User: What is the target, and where is its site?

Reply: It is a PDZ domain-containing protein from a Deltaproteobacteria bacterium. The site spans helices, strands and a loop, mixing hydrophobic and charged side chains.

User: Here are the sequences, numbered sequentially rather than by an antibody scheme.

Target: MEYPITPTDLRNLMSGEGGVDLERIVENGKQVAMRVVGVSPGTTAARLGARNGDTIETINDMPLSSVAEAYRIAAAVAKEPRIVIKGKRGDEPYETVLRFQA

Starting nanobody: QVQLVESGGSLVQPGGSLRLSCAASGRTSSIVKVGWFRQAPGKEREFVAAINWSSGSTNYADSAKGRFTLSRDNTKNTVYLQMNSLKPDDTAVYYCAALGLPFSDRYESDYEYWGQGTQVTVSS

Backbone model:
């Protein structure tokens, strides 16, 4: 799915006002993904297609493999025309594209 | 780029109350959440409570629920932890910490900035 976003939408998501939290998924002592939690109806996150239980494995092909990598990704995507989120919904791969409008 | 300074730690009798402060400075607009953690002698650091910087929503560890209240004064970039009905088991160094991304607030390894800690001692 592809969704238009504004800079305000991104700011809301990054500030925690967007109605989403991220929870680390650790396997064998290593972070392999993050899980979307805390999504509520009527929030920015819900409007942009986020669902509780979704996992996020990569953003713009950068793996969410540590907290440090997450901060690096956040800085990188602020400069891009789109943000491509990939992971799992249940057992099925999913992709969400967030596209900034000019 | 964010500095955190805790204050308010003291010696107090069981059943007493104490208010801790965490003053934030620097790039405080980058703060998403502020959390309080504590470490008793010989134990691992544990989560106590956290507040979302912008919304004011709070989460508490089970040991803190009903006794501790976390709040923020937006005009002073300061978070307050009001601790009531204190017990000897609450004796610890209390640390405030800040998150810069919308992570779950329970994992200390996710917190980017840390204060120096303030000692709370509950003893008769």
């Amino acid at each position: 799915m592809e969704y238009p976003i504004t800079p305000t939408d991104l700011r809301n998501l990054m500030s925690g006002e967007g109605g989403v939290d991220l929870e680390r998924i650790v396997e064998n002592g290593k972070q392999v993904a993050m899980r979307v939690v805390g999504v509520s109806p009527g929030t920015t996150a819900a409007r942009l297609g986020a669902r509780n239980g979704d996992t996020i494995e990569t953003i713009n092909d950068m793996p969410l493999s540590s907290v440090a990598e997450a901060y690096r990704i956040a800085a990188a995507v602020a400069k891009e025309p789109r943000i491509v989120i990939k992971g799992k919904r249940g057992d099925e791969p999913y992709e969400t594209v967030l596209r900034f409008q000019a | 780029q964010v500095q955190l300074v805790e204050s308010g730690g003291s010696l107090v009798q069981p059943g007493g109350s104490l208010r801790l402060s965490c003053a934030a400075s620097g790039r405080t607009s980058s703060i998403v959440k502020v959390g309080w953690f504590r470490q008793a002698p010989g134990k691992e650091r544990e989560f106590v409570a956290a507040i979302n910087w912008s919304s004011g929503s709070t989460n508490y560890a089970d040991s803190a629920k009903g006794r501790f209240t976390l709040s923020r004064d937006n005009t002073k970039n300061t978070v307050y932890l009001q601790m009531n009905s204190l017990k000897p088991d609450d004796t610890a160094v209390y640390y405030c910490a800040a998150l810069g991304l919308p992570f779950s607030d329970r994992y200390e390894s996710d917190y980017e900035y840390w204060g120096q800690g303030t000692q709370v001692t509950v003893s008769s």

Reply: All structures and binding effects here are computed, not measured. Edited residues are the nanobody's, and the partners they contact are the target's. Each mutant is compared with the baseline, the best design so far, and only improvements carry forward.

User: What do Leu99 to Phe and Arg106 to Leu, in CDR3, do to target engagement?

Reply: They probably weaken it. Leu99 only grazes Tyr71, and Arg106 has no steady partner. The mutant has no reliable pose, which these sparse contacts don't explain.

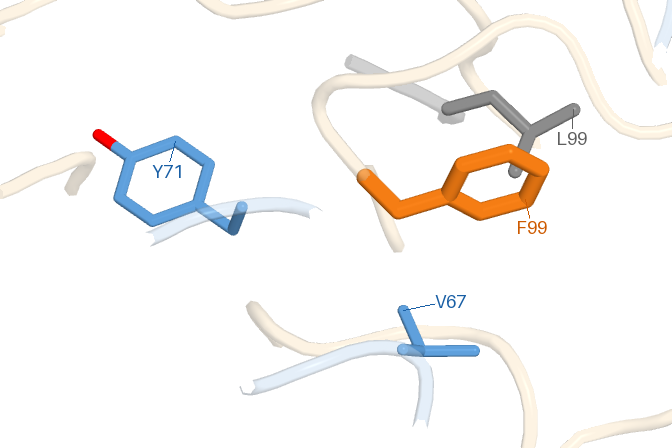
Leu99 to Phe near target Val67 and Tyr71, with old side chains gray, new ones orange and target residues blue. Dashes in these pictures mark polar contacts in a single prediction; the text follows the consensus of the predictions, so the two can differ.

User: How does predicted affinity change with Asp110 to Gln in CDR3?

Reply: It holds about steady. Asp110 touches Val67 and salt-bridges Arg24. Gln still touches Arg24 and hydrogen-bonds to the backbone of Leu22 and Arg24, perhaps offsetting the lost charge pair.

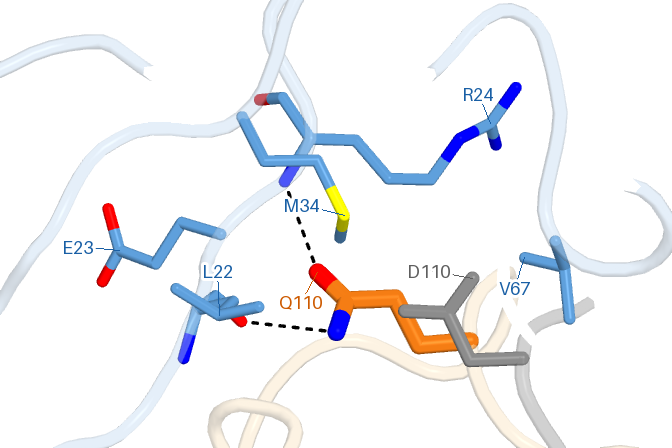
Asp110 to Gln near target Leu22, Arg24 and Val67.

User: What is the verdict on Pro102 to His in CDR3?

Reply: Unfavourable; predicted binding drops. Pro102 rests against Met14 and forms a backbone hydrogen bond with Leu22. His yields no dependable pose, possibly because proline's ring shapes the loop for that pairing.

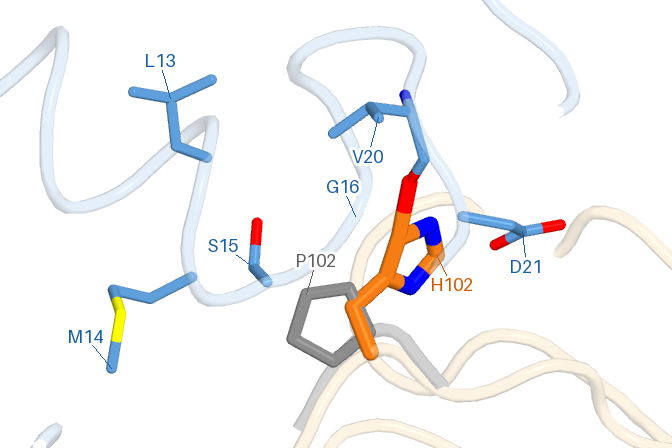
Pro102 to His near target Met14 and Asp21.

User: How does Glu112 to Leu in CDR3 affect engagement?

Reply: It is probably stronger, and this becomes the baseline. Both side chains lie against Tyr71, but hydrophobic leucine likely suits the aromatic ring better. The nanobody's Phe103 now reaches Tyr71 too.

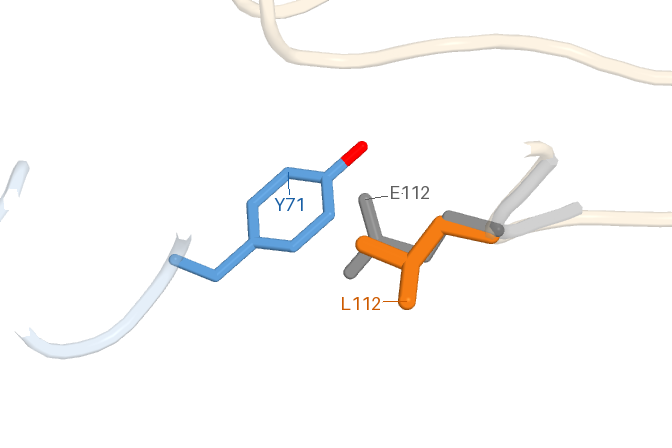
Glu112 to Leu beside target Tyr71.

User: What happens to affinity with Asn52 to Asp and Ser54 to Gly in CDR2, plus Phe103 to Asn in CDR3?

Reply: Predicted affinity falls sharply, with no reliable pose. Asn52 and Ser54 hydrogen-bond to Glu17, while Phe103 contacts Leu22, Met34, Val67, Ala70 and Tyr71. Charge repulsion, a lost hydroxyl and a polar residue in a hydrophobic patch could each contribute.

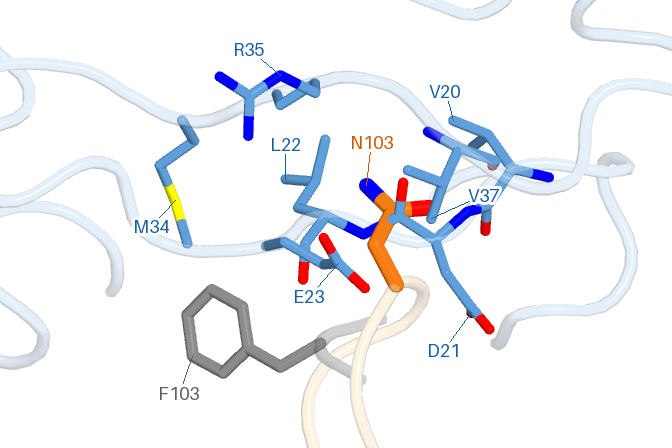
Phe103 to Asn, overlaid on the earlier pose, near target Leu22 and Met34.

User: Your verdict on Asn52 to Tyr and Ser55 to His in CDR2?

Reply: Neutral; modelled binding is about flat. Both original residues hydrogen-bond to Glu17. Tyr52 instead touches Gly16 and hydrogen-bonds to Asp21, His55 leans on Glu17, and the nanobody's Leu101 reaches Ala74. The trades seem to cancel.

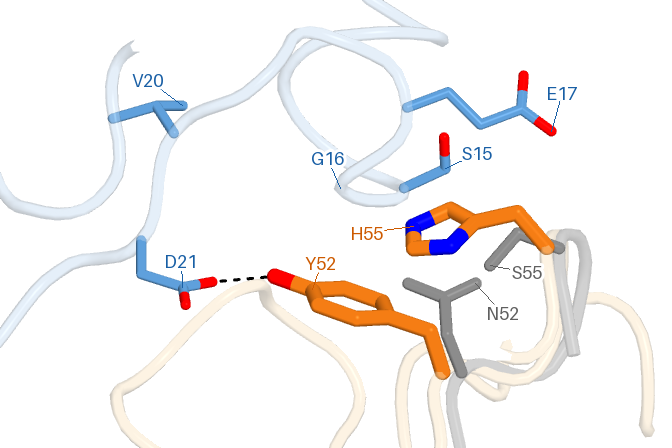
Asn52 to Tyr and Ser55 to His near target Gly16, Glu17 and Asp21.

User: Predict engagement for Val34 to Met in CDR1, with Leu99 to Gln and Gly100 to Leu in CDR3.

Reply: Probably much weaker, with no trustworthy pose. Val34 has no steady partner, Leu99 grazes Tyr71, and Gly100's backbone hydrogen-bonds to Tyr71. These contacts don't identify a cause.

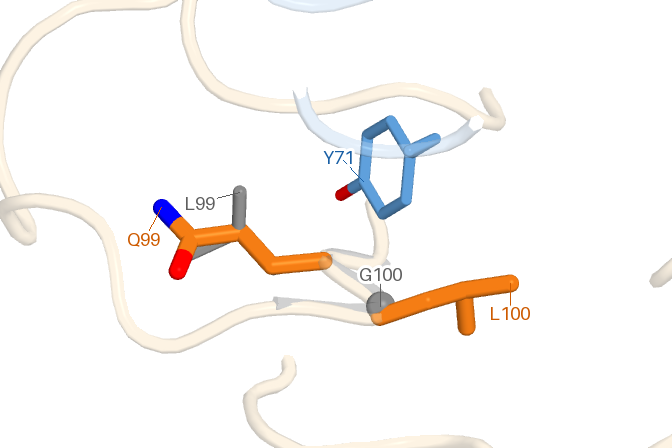
Gly100 to Leu and Leu99 to Gln near target Tyr71.

User: How does affinity respond to Pro102 to Lys and Ser104 to Ile in CDR3?

Reply: It is predicted to fall steeply. Both original residues pair backbone to backbone with Leu22, and Pro102 also touches Met14. No convincing pose remains; bulkier side chains may disturb that pairing.

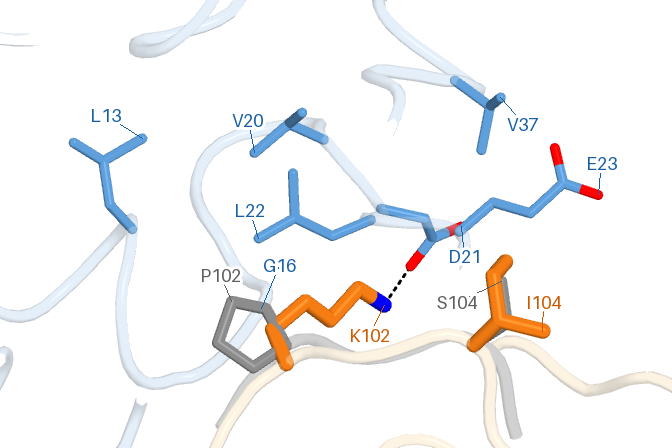
Pro102 to Lys and Ser104 to Ile near target Asp21, Leu22 and Glu23.

User: How would you judge Gly100 to Leu alone?

Reply: Neutral; predicted binding hardly moves. Leucine keeps the backbone hydrogen bond to Tyr71 and adds packing against it. So this edit alone doesn't account for the earlier triple mutant's decline.

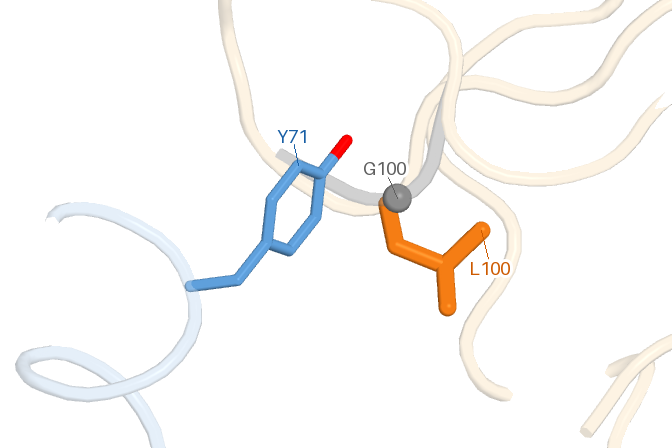
Gly100 to Leu beside target Tyr71.

User: What becomes of engagement with Val32 to Ala in CDR1 and Leu101 to Thr in CDR3?

Reply: It is probably far weaker, and the pose becomes uncertain. Val32 sits against Ser15, and Leu101 against Ala70 and Tyr71. Both edits remove hydrophobic bulk, so either could matter.

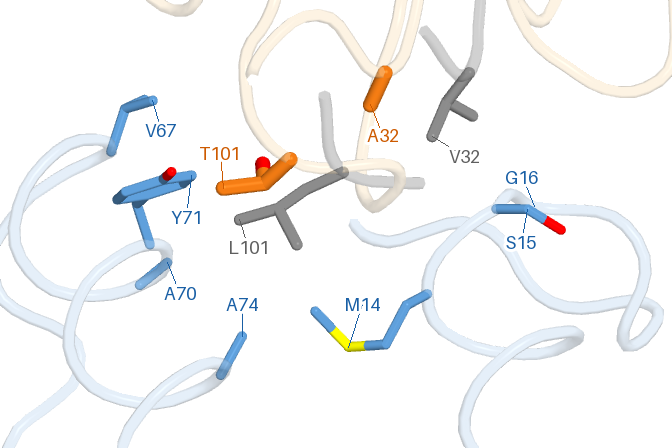
Leu101 to Thr and Val32 to Ala near target Ser15, Ala70 and Tyr71.

User: Describe the affinity change for Phe103 to Leu, Ser109 to Asp and Asp110 to Phe in CDR3.

Reply: Predicted affinity rises greatly, and all three enter the baseline. Leu103 keeps Leu22 and Met34 but gives up Val67, Ala70 and Tyr71. Position 109 turns its hydrogen bond with Arg24 into a salt bridge. Asp110 only brushes the target in the preceding baseline, whereas Phe110 packs against Arg24, Met34 and Val67. The nanobody's Tyr107 also meets Arg24. Hydrophobic coverage and charge pairing may both improve, though no edit is isolated.

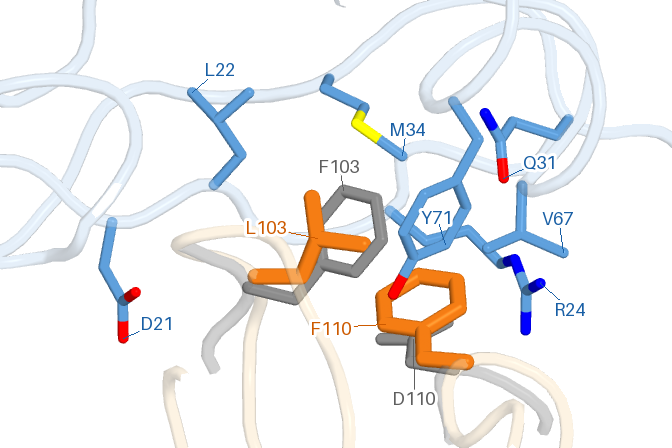
Phe103 to Leu and Asp110 to Phe near target Leu22, Arg24, Met34 and Val67.

User: And the verdict on Ser54 to Arg with Gly100 to Leu?

Reply: Favourable; predicted binding goes up, and both join the baseline. Arg54 replaces a hydrogen bond to Glu17 with a salt bridge, while Leu100 again adds packing against Tyr71. Leu100 alone is neutral on an earlier baseline, which points tentatively to the arginine.

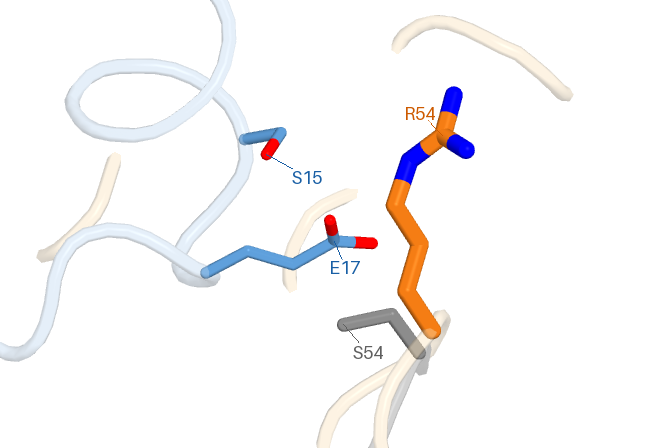
Ser54 to Arg near target Ser15 and Glu17.

User: How is engagement affected by Lys33 to Arg in CDR1 and Arg106 to Asn?

Reply: It is probably weaker. Lys33 salt-bridges Asp21, and Arg106 by now salt-bridges Glu23; neither replacement finds a steady partner. The nanobody's Ser104, Tyr107 and Phe110 also lose packing, although Ser104 gains a hydrogen bond to Leu22's backbone.

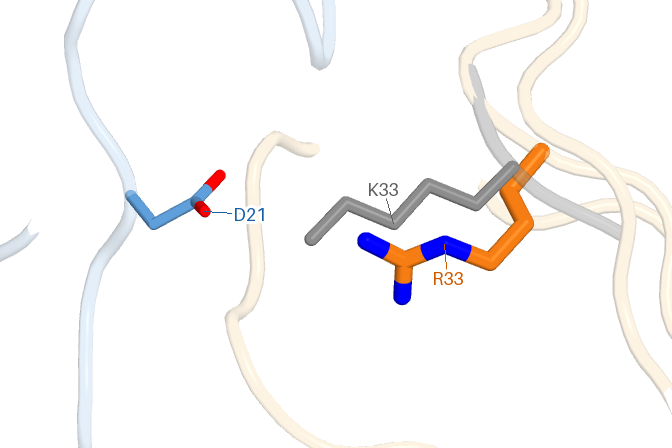
Lys33 to Arg near target Asp21.

User: Where does affinity go with Arg106 to Asn and Glu108 to Pro in CDR3?

Reply: Predicted affinity stays about level. The Glu23 bridge disappears, the nanobody's Ser104 gains that same hydrogen bond, and position 108 has no steady partner either way. This suggests that losing Lys33 is the previous mutant's larger cost.

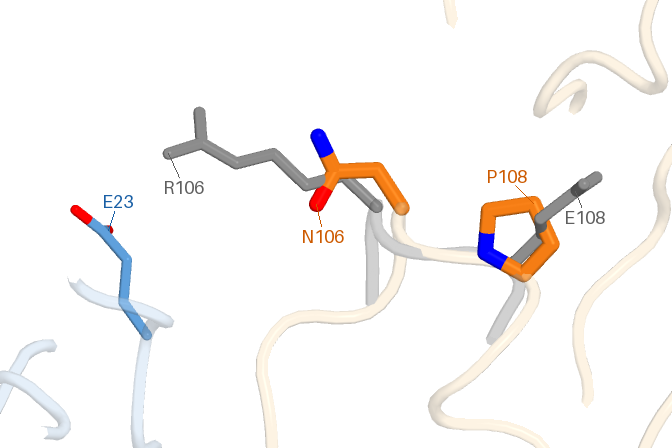
Arg106 to Asn and Glu108 to Pro near target Glu23.

User: What verdict do Leu103 to Pro and Phe110 to Val get?

Reply: Very unfavourable; predicted binding plunges, leaving no credible pose. Together, the original residues cover Leu22, Arg24, Met34 and Val67, and Phe110's backbone hydrogen-bonds to Tyr71. Smaller replacements may leave gaps, and proline could distort the loop.

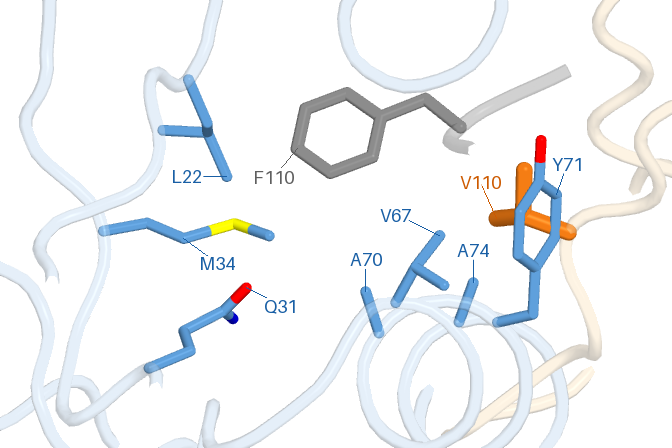
Phe110 to Val, overlaid on the earlier pose, near target Met34, Val67 and Tyr71.

User: What do you expect for engagement from Val32 to Phe and Ser104 to Gly?

Reply: Probably far weaker engagement. Phe32 keeps Ser15 and adds Gly16; Gly104 keeps the Leu22 backbone bond but loses contact with Glu23. The nanobody's Asp105 ends up near the target's Asp21, so repulsion or a looser loop may contribute.

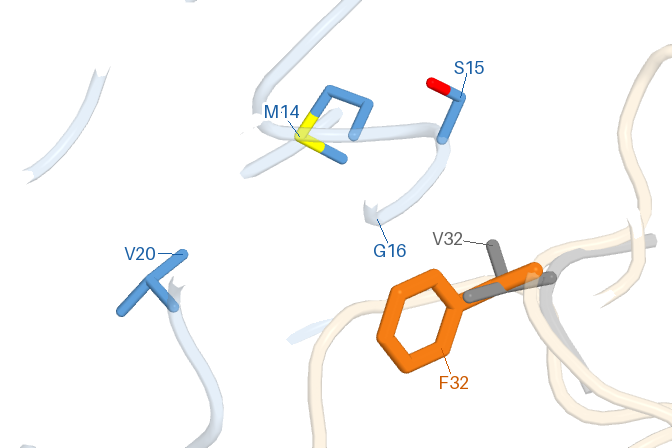
Val32 to Phe near target Ser15 and Gly16.

User: How does Leu101 to Arg change affinity?

Reply: Predicted affinity drops heavily, with no reliable pose. Leu101 nestles against Ala70, Tyr71 and Ala74, a largely nonpolar helix face that likely cannot accommodate a long, charged side chain.

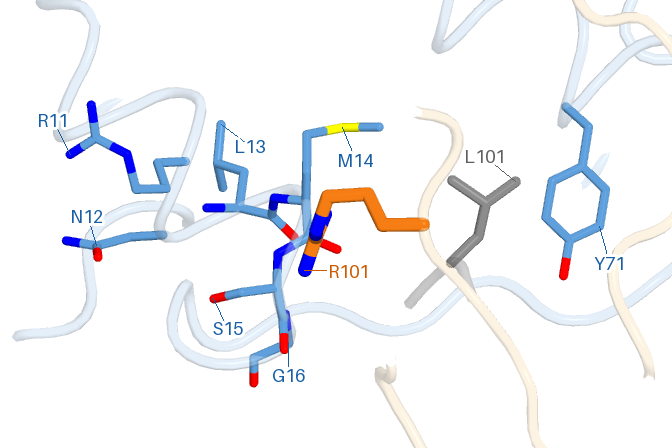
Leu101 to Arg, overlaid on the earlier pose, near target Met14 and Tyr71.

User: How do you rate Pro102 to Leu?

Reply: Strongly unfavourable; computed binding goes down. Leucine keeps Met14 and adds Leu13 and Val20, but loses the backbone bond to Leu22. The nanobody's Arg54 loses its Glu17 bridge, and its Tyr107 leaves Arg24. As with His and Lys, proline's shape may be what is missing.

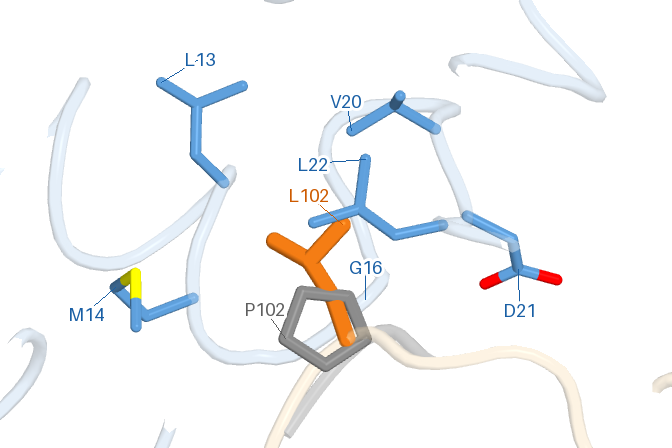
Pro102 to Leu near target Leu13, Met14, Val20 and Leu22.

User: Which design is best overall?

Reply: The one carrying Ser54 to Arg, Gly100 to Leu, Phe103 to Leu, Ser109 to Asp, Asp110 to Phe and Glu112 to Leu. It is predicted to bind far better than the start, with a confidently modelled interface.

Final nanobody: QVQLVESGGSLVQPGGSLRLSCAASGRTSSIVKVGWFRQAPGKEREFVAAINWRSGSTNYADSAKGRFTLSRDNTKNTVYLQMNSLKPDDTAVYYCAALLLPLSDRYEDFYLYWGQGTQVTVSS

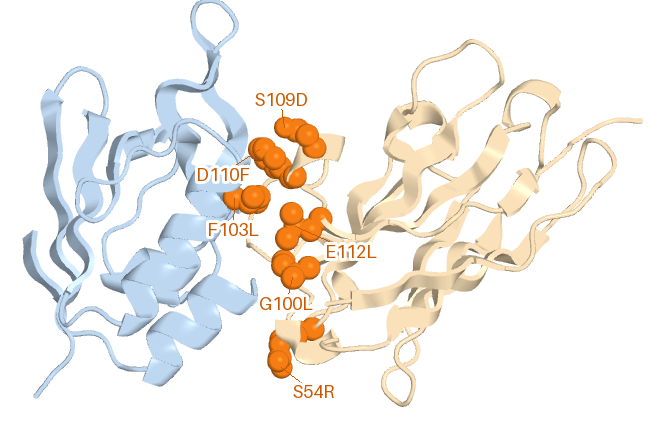
The final complex, with the target pale blue, the nanobody pale orange and changed side chains as orange spheres.

User: What does this target want from a binder?

Reply: The predictions favour a CDR3 that pairs its backbone with the target's Leu22 through Pro102 and Ser104. Around that, they favour hydrophobic side chains: Leu101 and Leu112 against the Tyr71 helix, and Leu103 and Phe110 across Leu22, Met34 and Val67. At the edges they favour complementary charges: Lys33 for the target's Asp21, Arg54 for Glu17 and Asp109 for Arg24. The nanobody's positions 52, 55, 100 and 106 look more tolerant.

They argue against replacing Pro102 or charging position 101. Less certainly, because the edits come in combination, they also disfavour replacing Lys33 or Ser104, a polar residue at 103, and shrinking 103 and 110 together.